# Designing a minibinder for Dscam2

The target is the Down syndrome cell adhesion molecule-like protein Dscam2 from Paraneoptera.

Target sequence: MCAGASYDSQGPTFTVEPPPRVDLTNEGGAGVECSGRGNPAPRVEWHQGGGLGGLGQGEAGAGVRTVPGVRHLLDNGSLVFPPFQAAAFRQDIHWGVYRCVLSNSVGVVVSRDVAVRAGELPKAQGDMS

Starting binder: NKLLELGVSEDLLEQGIYGLRYAKAALLENPEIDKAKFVDNAMGFAREPMLEKGGSEEKLIEKFEELFDFMKKNPDKFTDEFIIAFILFVFSN

Here is the predicted structure of the unmutated complex.
Amino acid sequence: MCAGASYDSQGPTFTVEPPPRVDLTNEGGAGVECSGRGNPAPRVEWHQGGGLGGLGQGEAGAGVRTVPGVRHLLDNGSLVFPPFQAAAFRQDIHWGVYRCVLSNSVGVVVSRDVAVRAGELPKAQGDMS
Amino acid sequence: NKLLELGVSEDLLEQGIYGLRYAKAALLENPEIDKAKFVDNAMGFAREPMLEKGGSEEKLIEKFEELFDFMKKNPDKFTDEFIIAFILFVFSN
């Protein structure tokens, strides 16, 4: 009895596709969920920048990386922006277009553009006192 | 219109406004913030667009160093109107 992956192979499909816009404040942060199914189970990556002409086409391409305290990629595929002090604002991270990419040996699917915007009024920690 | 003539999209302008608002908040929270760190963060929205237009990163840094010095001396004058004018100044050369 062979477990034939080719018989059951399926390209990725989204279970949770991220929304087109995520607004956050430095005080609250945000999380963006992305998950999918397929056989083999798809790999979840996040990518930044313009269009599908970049890394979104590559199955083995390294996506965005965790930046401790600023942007975290979770094992479940979520991209998390924890709360941060105003001095930790990163234009290239907290204001950008992201895409979630699901890939396995059969295929690749790319989410809609996700505009992540730390565009609400910034809060300085000292102002709270 | 003037922003489009300078190659500044509405999205880039909004990005710059909020980026500079965060820079203001950072300076208010910590007046001893390192100047180089402030400049690197504050100019982030403009770095790539200016280099694409053939601009100088050194000149961009100098403009944001002047912004830092101005903000430290005049925090009450760092209004949204000033921010927009500064963005125009950056992209005007």
């Amino acid at each position: 009895m062979c477990a034939g992956a080719s018989y059951d192979s399926q390209g990725p499909t989204f279970t949770v596709e991220p929304p087109p816009r995520v607004d956050l404040t430095n005080e609250g942060g945000a999380g963006v969920e992305c998950s999918g199914r397929g056989n083999p189970a798809p790999r979840v990556e996040w990518h930044q920048g313009g269009g599908l002409g970049g890394l979104g086409q590559g199955e083995a391409g390294a996506g965005v990386r965790t930046v401790p305290g600023v942007r975290h990629l979770l094992d479940n595929g979520s991209l998390v922006f924890p709360p941060f002090q105003a001095a930790a604002f990163r234009q290239d991270i907290h204001w950008g277009v992201y895409r979630c990419v699901l890939s396995n040996s059969v295929g690749v699917v790319v989410s809609r553009d996700v505009a992540v915007r730390a565009g609400e009024l910034p809060k300085a920690q000292g102002d709270m006192s | 219109n003037k922003l489009l003539e300078l190659g500044v999209s509405e999205d880039l302008l909004e990005q710059g406004i909020y980026g500079l608002r965060y820079a203001k908040a950072a300076l208010l929270e910590n007046p001893e913030i390192d100047k180089a760190k402030f400049v690197d963060n504050a100019m982030g929205f403009a770095r790539e667009p200016m280099l694409e237009k053939g601009g100088s990163e050194e000149k961009l840094i100098e403009k944001f160093e002047e912004l830092f010095d101005f903000m430290k001396k005049n925090p009450d004058k760092f209004t949204d109107e000033f921010i927009i004018a500064f963005i125009l100044f950056v992209f005007s050369n």

Every structure and every shift in binding described here is computed rather than measured.

## 1. What if the binder changes tyrosine 18 to glutamine, asparagine 41 to glycine and phenylalanine 45 to tyrosine?

Tyr18, on helix 2, rests against the target's Trp95, Gly119 and Glu120 and hydrogen-bonds to the Gly119 backbone. On helix 3, Asn41 grazes the target's Ala87, Phe89 and Arg90, and Phe45 its Gln91.

The mutant is predicted to be severely damaging, with no reliable binding arrangement. Lost nonpolar contact at 18 may contribute, as may a helix-loosening glycine.

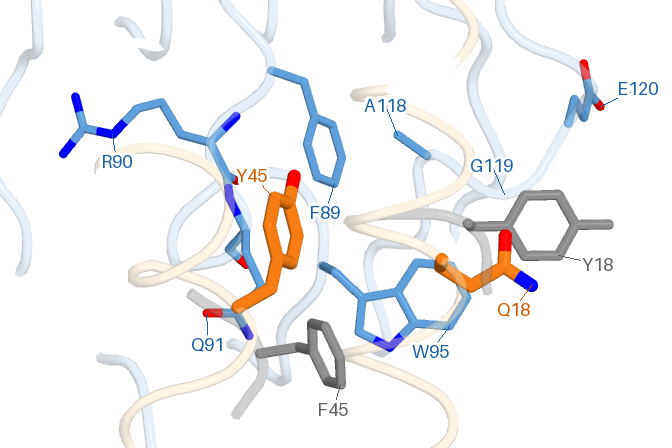
Tyrosine 18 to glutamine and phenylalanine 45 to tyrosine, overlaid on the earlier pose near Trp95 and Gln91, with old side chains gray, new ones orange and target residues blue. These views use one predicted model apiece and draw its polar contacts as dashes; the text counts only contacts that most of the models share.

## 2. How does tyrosine 18 to methionine fare?

The binder's Tyr18 offers a ring to the target's Trp95 and a hydrogen bond to its Gly119.

This change is predicted to be advantageous and is kept. Met18 retains the packing against Trp95, Gly119 and Glu120, although its hydrogen bond goes, as does the salt bridge from binder Glu14 to target Arg117. A flexible, nonpolar chain probably fits here better than a rigid ring.

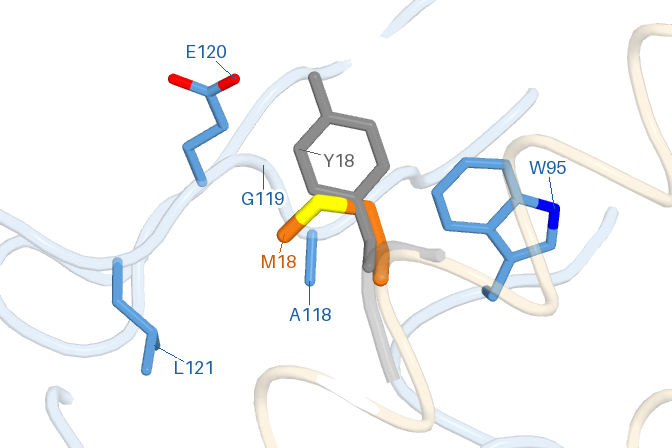
Tyrosine 18 to methionine beside the target's Trp95, Gly119 and Glu120.

## 3. What about aspartate 11 to glutamate, aspartate 40 to glutamate, glutamate 58 to alanine and lysine 73 to glutamate?

Of these binder residues, only Asp11 steadily touches the target, through a salt bridge to Arg117.

Against the best design so far, the set is predicted to be damaging. Glu11 keeps the bridge and Glu14 regains its own, but binder Asn41 loses a hydrogen bond to the backbone of target Phe89. That loss may matter, though no single change can be blamed.

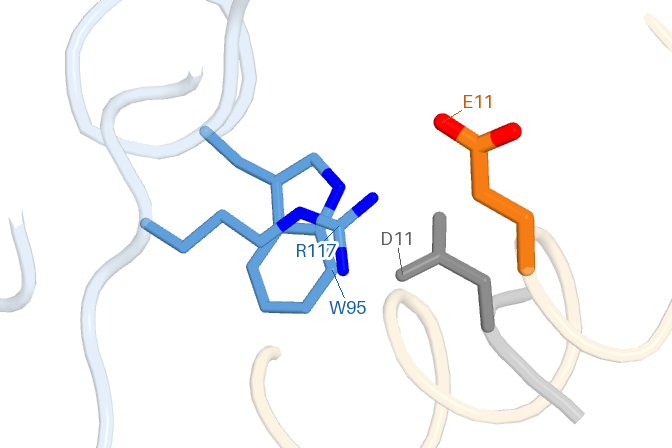
Aspartate 11 to glutamate near the target's Arg117 and Trp95.

## 4. What does arginine 21 to methionine do?

The binder's Arg21, on helix 2, forms a salt bridge with the target's Glu120.

The swap is predicted to be damaging. Met21 only brushes Glu120, and losing the charge pair apparently outweighs the return of the bridge from binder Glu14 to target Arg117.

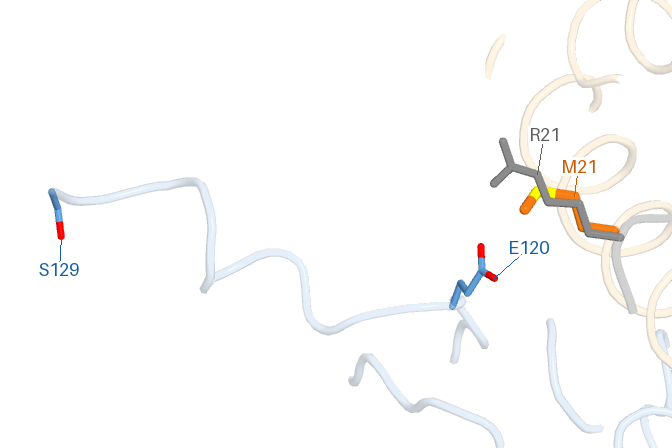
Arginine 21 to methionine near the target's Glu120.

## 5. Does leucine 27 to isoleucine matter?

Leu27, on the binder's helix 2, has no lasting target contact.

The change is predicted to be tolerated, ranking about level, and is not kept. Ile27 also stays clear of the target. Binder Glu29 gains packing and a backbone hydrogen bond at target Ala86, without evident benefit.

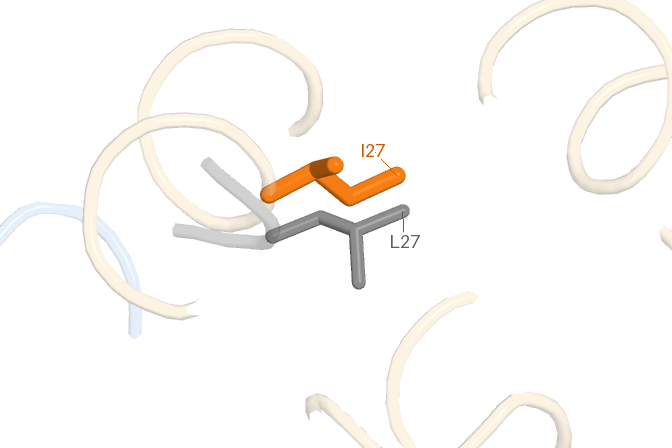
Leucine 27 to isoleucine, with no target residue close enough to draw.

## 6. What follows from methionine 18 to tyrosine, tyrosine 22 to methionine, alanine 26 to tyrosine and glutamate 29 to phenylalanine?

All lie on the binder's helix 2. Met18 meets the target's Trp95. Tyr22 nestles among its Asn26, Phe84, Ala86, Phe89, Ala118 and Leu121, hydrogen-bonding to the Asn26 and Gly119 backbones. Ala26 sits against target Ala86 and Ala87, which Glu29 skims.

Together they are predicted to be highly damaging, and no dependable complex emerges. Methionine cannot reproduce Tyr22's hydrogen bonds, and the added rings may crowd the target.

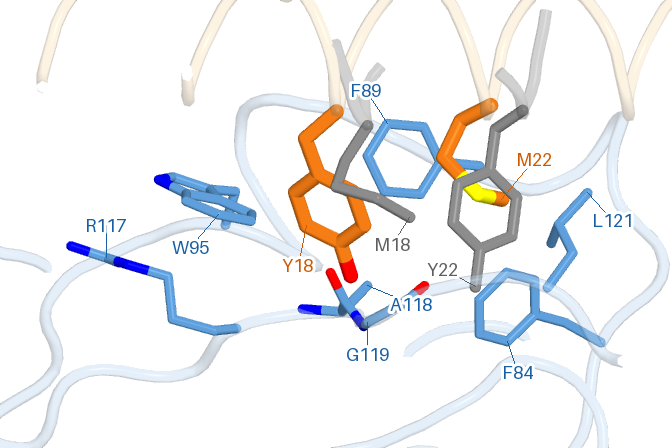
Tyrosine 22 to methionine and methionine 18 to tyrosine, overlaid on the earlier pose by Phe84, Phe89 and Trp95.

## 7. And methionine 18 to lysine, alanine 26 to glutamate, alanine 42 to tyrosine and phenylalanine 45 to leucine?

Binder Met18 lies on target Trp95, and Ala26 on target Ala86 and Ala87. The binder's Ala42 and Phe45 just reach the target's Gln91.

This mutant is predicted to be very damaging, leaving its placement uncertain. Putting charges into two largely nonpolar contacts is a plausible cause.

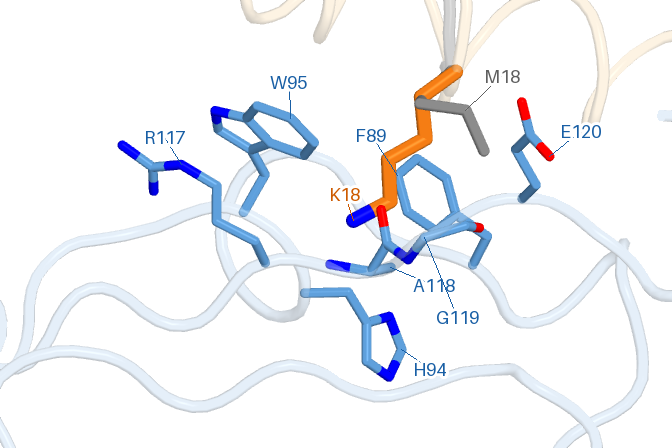
Methionine 18 to lysine, overlaid on the earlier pose near Trp95, Arg117 and Glu120.

## 8. What is the effect of glutamate 14 to aspartate?

Glu14, on the binder's helix 2, leans on the target's Trp95.

The shortening is predicted to be damaging. Asp14 still meets Trp95, but binder Tyr22 loses its hydrogen bond to target Asn26. Holding a charge nearer the backbone may disturb how the helix sits.

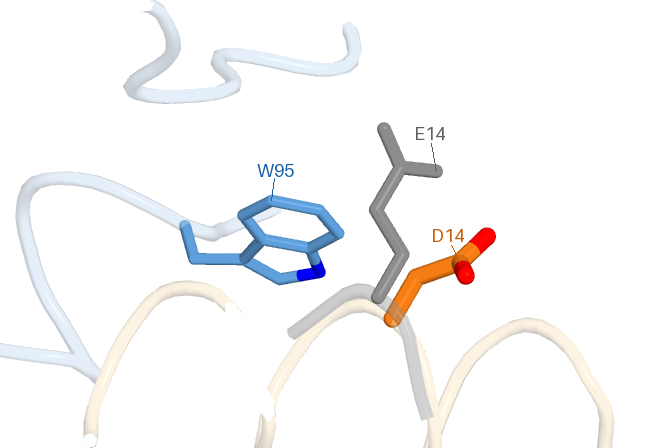
Glutamate 14 to aspartate beside the target's Trp95.

## 9. What comes of glutamate 14 to asparagine, lysine 37 to proline, glycine 44 to valine and phenylalanine 45 to tyrosine?

Binder Glu14 contacts target Trp95. On helix 3, Lys37 makes no steady contact, while Gly44 and Phe45 graze target Gln91.

The combination is predicted to be advantageous and becomes the best design so far. The binder shifts, with Asn14 staying on Trp95 and Pro37 off the target. Val44 packs against Gln91 and Asp92, and the binder's Tyr45, Asn41 and Gln15 also close around Gln91. Gln15 now hydrogen-bonds to it through its own backbone instead of its side chain. Fuller packing probably helps, though credit cannot be divided among the changes.

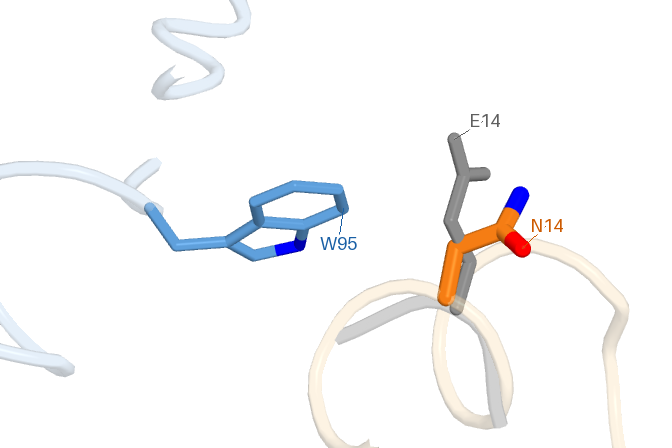
Glutamate 14 to asparagine beside the target's Trp95.

## 10. How do arginine 21 to methionine, leucine 27 to isoleucine and lysine 63 to leucine fare together?

Binder Arg21 now only brushes the target's Glu120 and Leu121. Leu27 and Lys63, the latter on helix 4, make no regular target contact.

The trio is predicted to be advantageous and is carried forward. None of the new residues steadily touches the target, so contacts do not explain the gain. Unlike in mutant 4, Arg21 has no salt bridge to lose, which may make it replaceable.

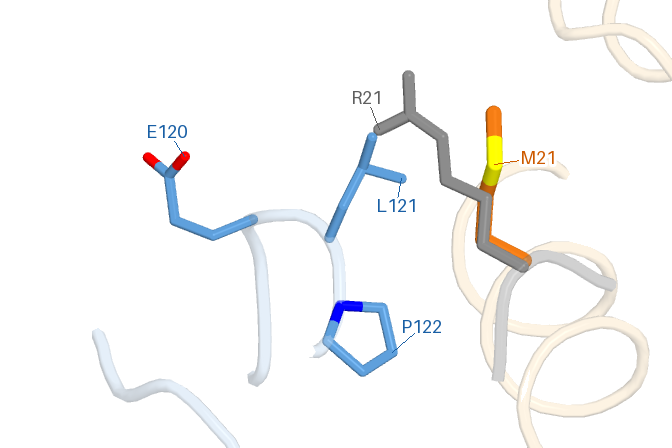
Arginine 21 to methionine near the target's Glu120, Leu121 and Pro122.

## 11. What if glutamate 29 goes to aspartate, asparagine 41 to glutamine and valine 44 to leucine?

Binder Glu29 skims the target's Gln85 and Ala86. Asn41 hydrogen-bonds to the backbones of target Phe89 and Gln91, and Val44 fits against its Gln91 and Asp92.

These modest-looking changes are predicted to be strongly damaging. Gln41 keeps only the Gln91 hydrogen bond, Asp29 and Leu44 lose contact, and binder Tyr45 no longer packs against Gln91. Longer side chains on helix 3 seem to spoil a close fit.

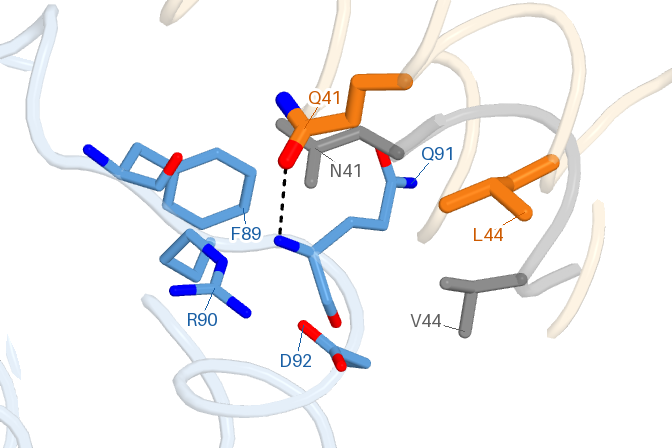
Asparagine 41 to glutamine and valine 44 to leucine near the target's Phe89, Gln91 and Asp92.

## 12. What about glutamine 15 to arginine, leucine 28 to lysine and valine 44 to serine?

Binder Gln15 lies against target Trp95, with its backbone hydrogen-bonded to target Gln91. Leu28 has no steady contact, and Val44 covers Gln91 and Asp92.

Severely damaging is the predicted result. Arg15 keeps the old contacts and adds packing on Gln91, but Ser44 hardly reaches the target, and binder Tyr22 loses its bond to target Asn26. Serine may be too small and polar to replace valine.

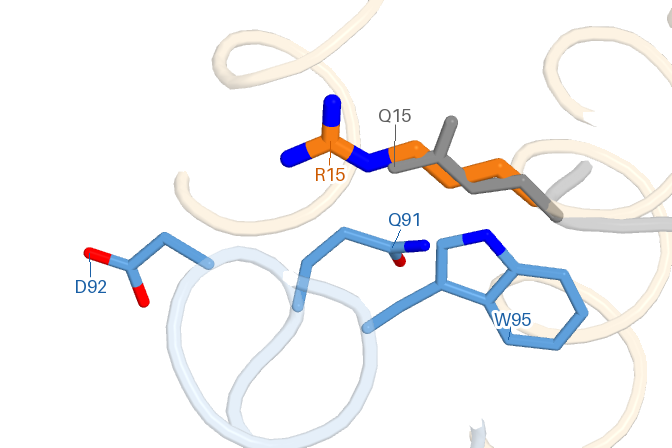
Glutamine 15 to arginine near the target's Gln91, Asp92 and Trp95.

## 13. What happens with methionine 18 to glutamate?

The binder's Met18 rests on the target's Trp95, Gly119 and Glu120.

This change alone is predicted to be highly damaging, with no credible docking. A negative charge would probably be costly to bury against Trp95 and be repelled by Glu120.

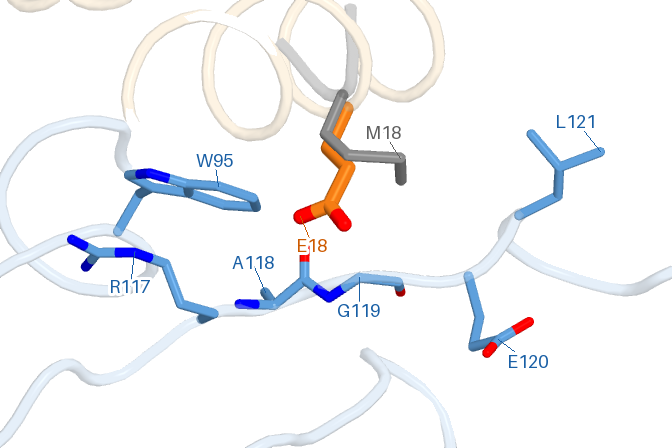
Methionine 18 to glutamate, overlaid on the earlier pose by Trp95, Gly119 and Glu120.

## 14. What do glutamine 15 to tyrosine, tyrosine 22 to tryptophan and alanine 26 to methionine do?

Binder Gln15 touches the target's Gln91 and Trp95, Tyr22 fills the site by its Phe84 and Phe89, and Ala26 meets its Ala86 and Ala87.

The mutant is predicted to be very damaging and finds no trustworthy position. Every replacement is larger, which suggests crowding.

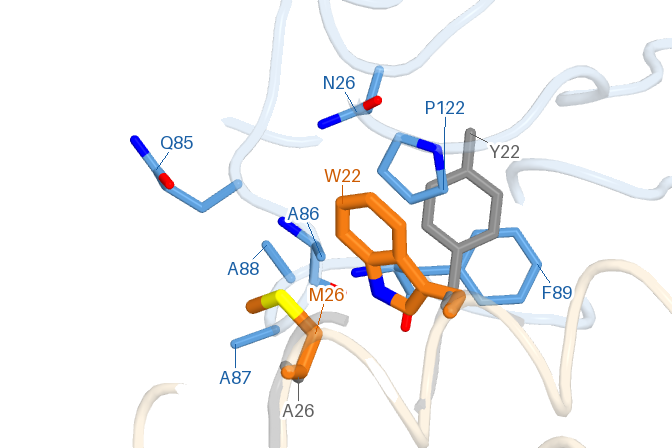
Tyrosine 22 to tryptophan and alanine 26 to methionine, overlaid on the earlier pose near Asn26, Ala86 and Phe89.

## 15. How about aspartate 11 to asparagine, alanine 25 to valine and asparagine 41 to histidine?

Binder Asp11 pairs with target Arg117, Ala25 grazes target Ala86, and Asn41 bonds to the target backbone at Phe89 and Gln91.

As a group these are predicted to be severely damaging, and the complex becomes uncertain. Neutral Asn11 cannot form a salt bridge, and histidine may not match Asn41's hydrogen-bond geometry.

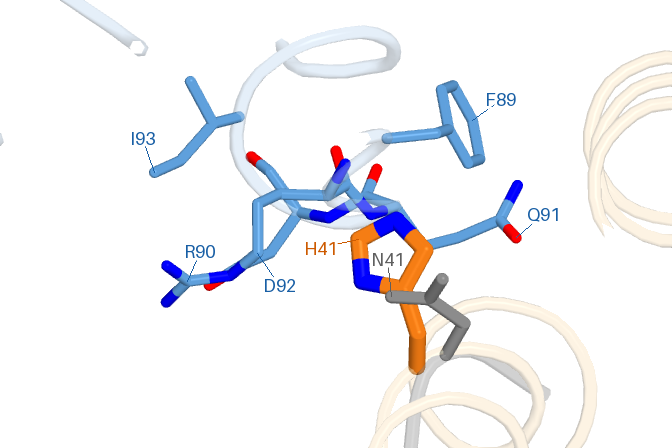
Asparagine 41 to histidine, overlaid on the earlier pose by Phe89, Arg90 and Gln91.

## 16. What results from glutamine 15 to tyrosine, glycine 19 to leucine, tyrosine 22 to leucine and alanine 26 to phenylalanine?

Along binder helix 2, Gln15 meets target Trp95, and Gly19 just reaches target Phe89 and Gln91. Tyr22 bonds to the target's Asn26 and Gly119, while Ala26 abuts its Ala86 and Ala87.

The set is predicted to be strongly damaging, without a convincing bound arrangement. Bulk at 19 and 26 may hold the helix away, and Leu22 lacks a hydroxyl.

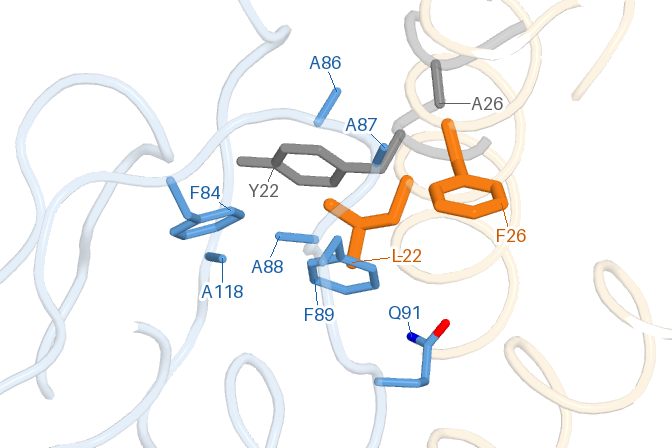
Tyrosine 22 to leucine and alanine 26 to phenylalanine, overlaid on the earlier pose near Phe84, Ala86 and Phe89.

## 17. How does tyrosine 22 to isoleucine fare?

Binder Tyr22 packs among the target's Asn26, Phe84, Ala86, Phe89 and Ala118 and hydrogen-bonds to its Asn26 and Gly119 backbones.

By itself, the change is predicted to be highly damaging, and no reliable complex remains. Nonpolar character alone seems insufficient here, since isoleucine lacks both the flat ring and the hydroxyl.

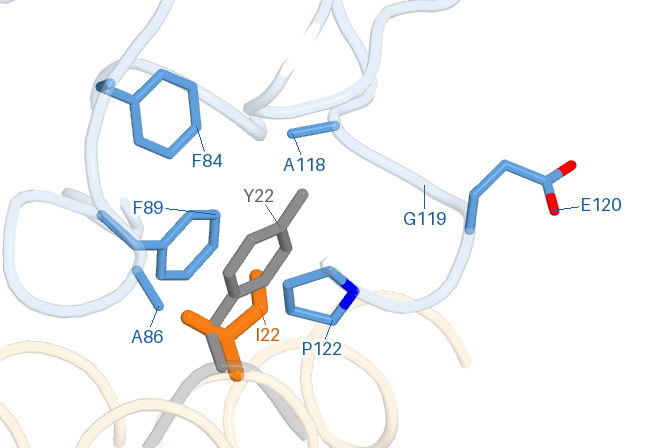
Tyrosine 22 to isoleucine, overlaid on the earlier pose by Phe84, Phe89 and Gly119.

## What does this target want from a binder?

The best design overall is mutant 10, which also carries the changes of mutants 2 and 9. It is predicted to be far better than the start, with a confidently modelled interface.

Final binder: NKLLELGVSEDLLNQGIMGLMYAKAAILENPEIDKAPFVDNAMVYAREPMLEKGGSEEKLIELFEELFDFMKKNPDKFTDEFIIAFILFVFSN

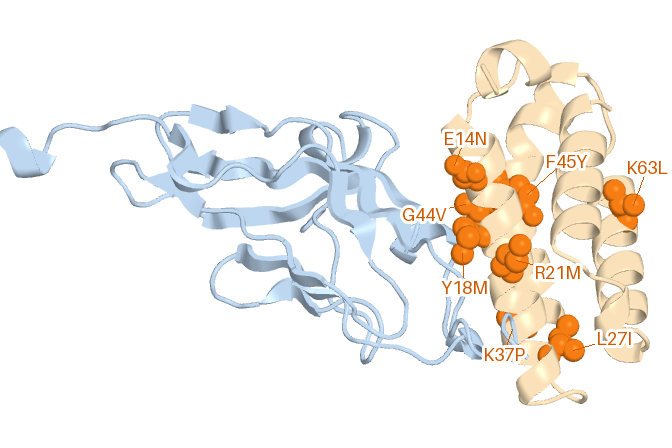
The final complex, with the target pale blue, the binder pale orange and side chains that differ from the start as orange spheres.

On binder helix 2, the predictions favor tyrosine at 22, joining ring packing to hydrogen bonds with the target backbone, and nonpolar methionine at 18 against target Trp95. Both positions are tested by single changes. Asn14 and Gln15 also meet Trp95, Asp11 supplies a negative charge for target Arg117, and small Ala26 fits against target Ala86 and Ala87.

On helix 3, they favor Asn41 for hydrogen bonds to the target backbone, with compact Val44 and aromatic Tyr45 around target Gln91, although this evidence comes from combined changes.

They disfavor glutamate at binder position 18, aspartate at 14, replacing Tyr22, and removing Arg21 while it pairs with target Glu120. Less certainly, they also disfavor bulk at 19, 26 and 41, and leucine or serine at 44.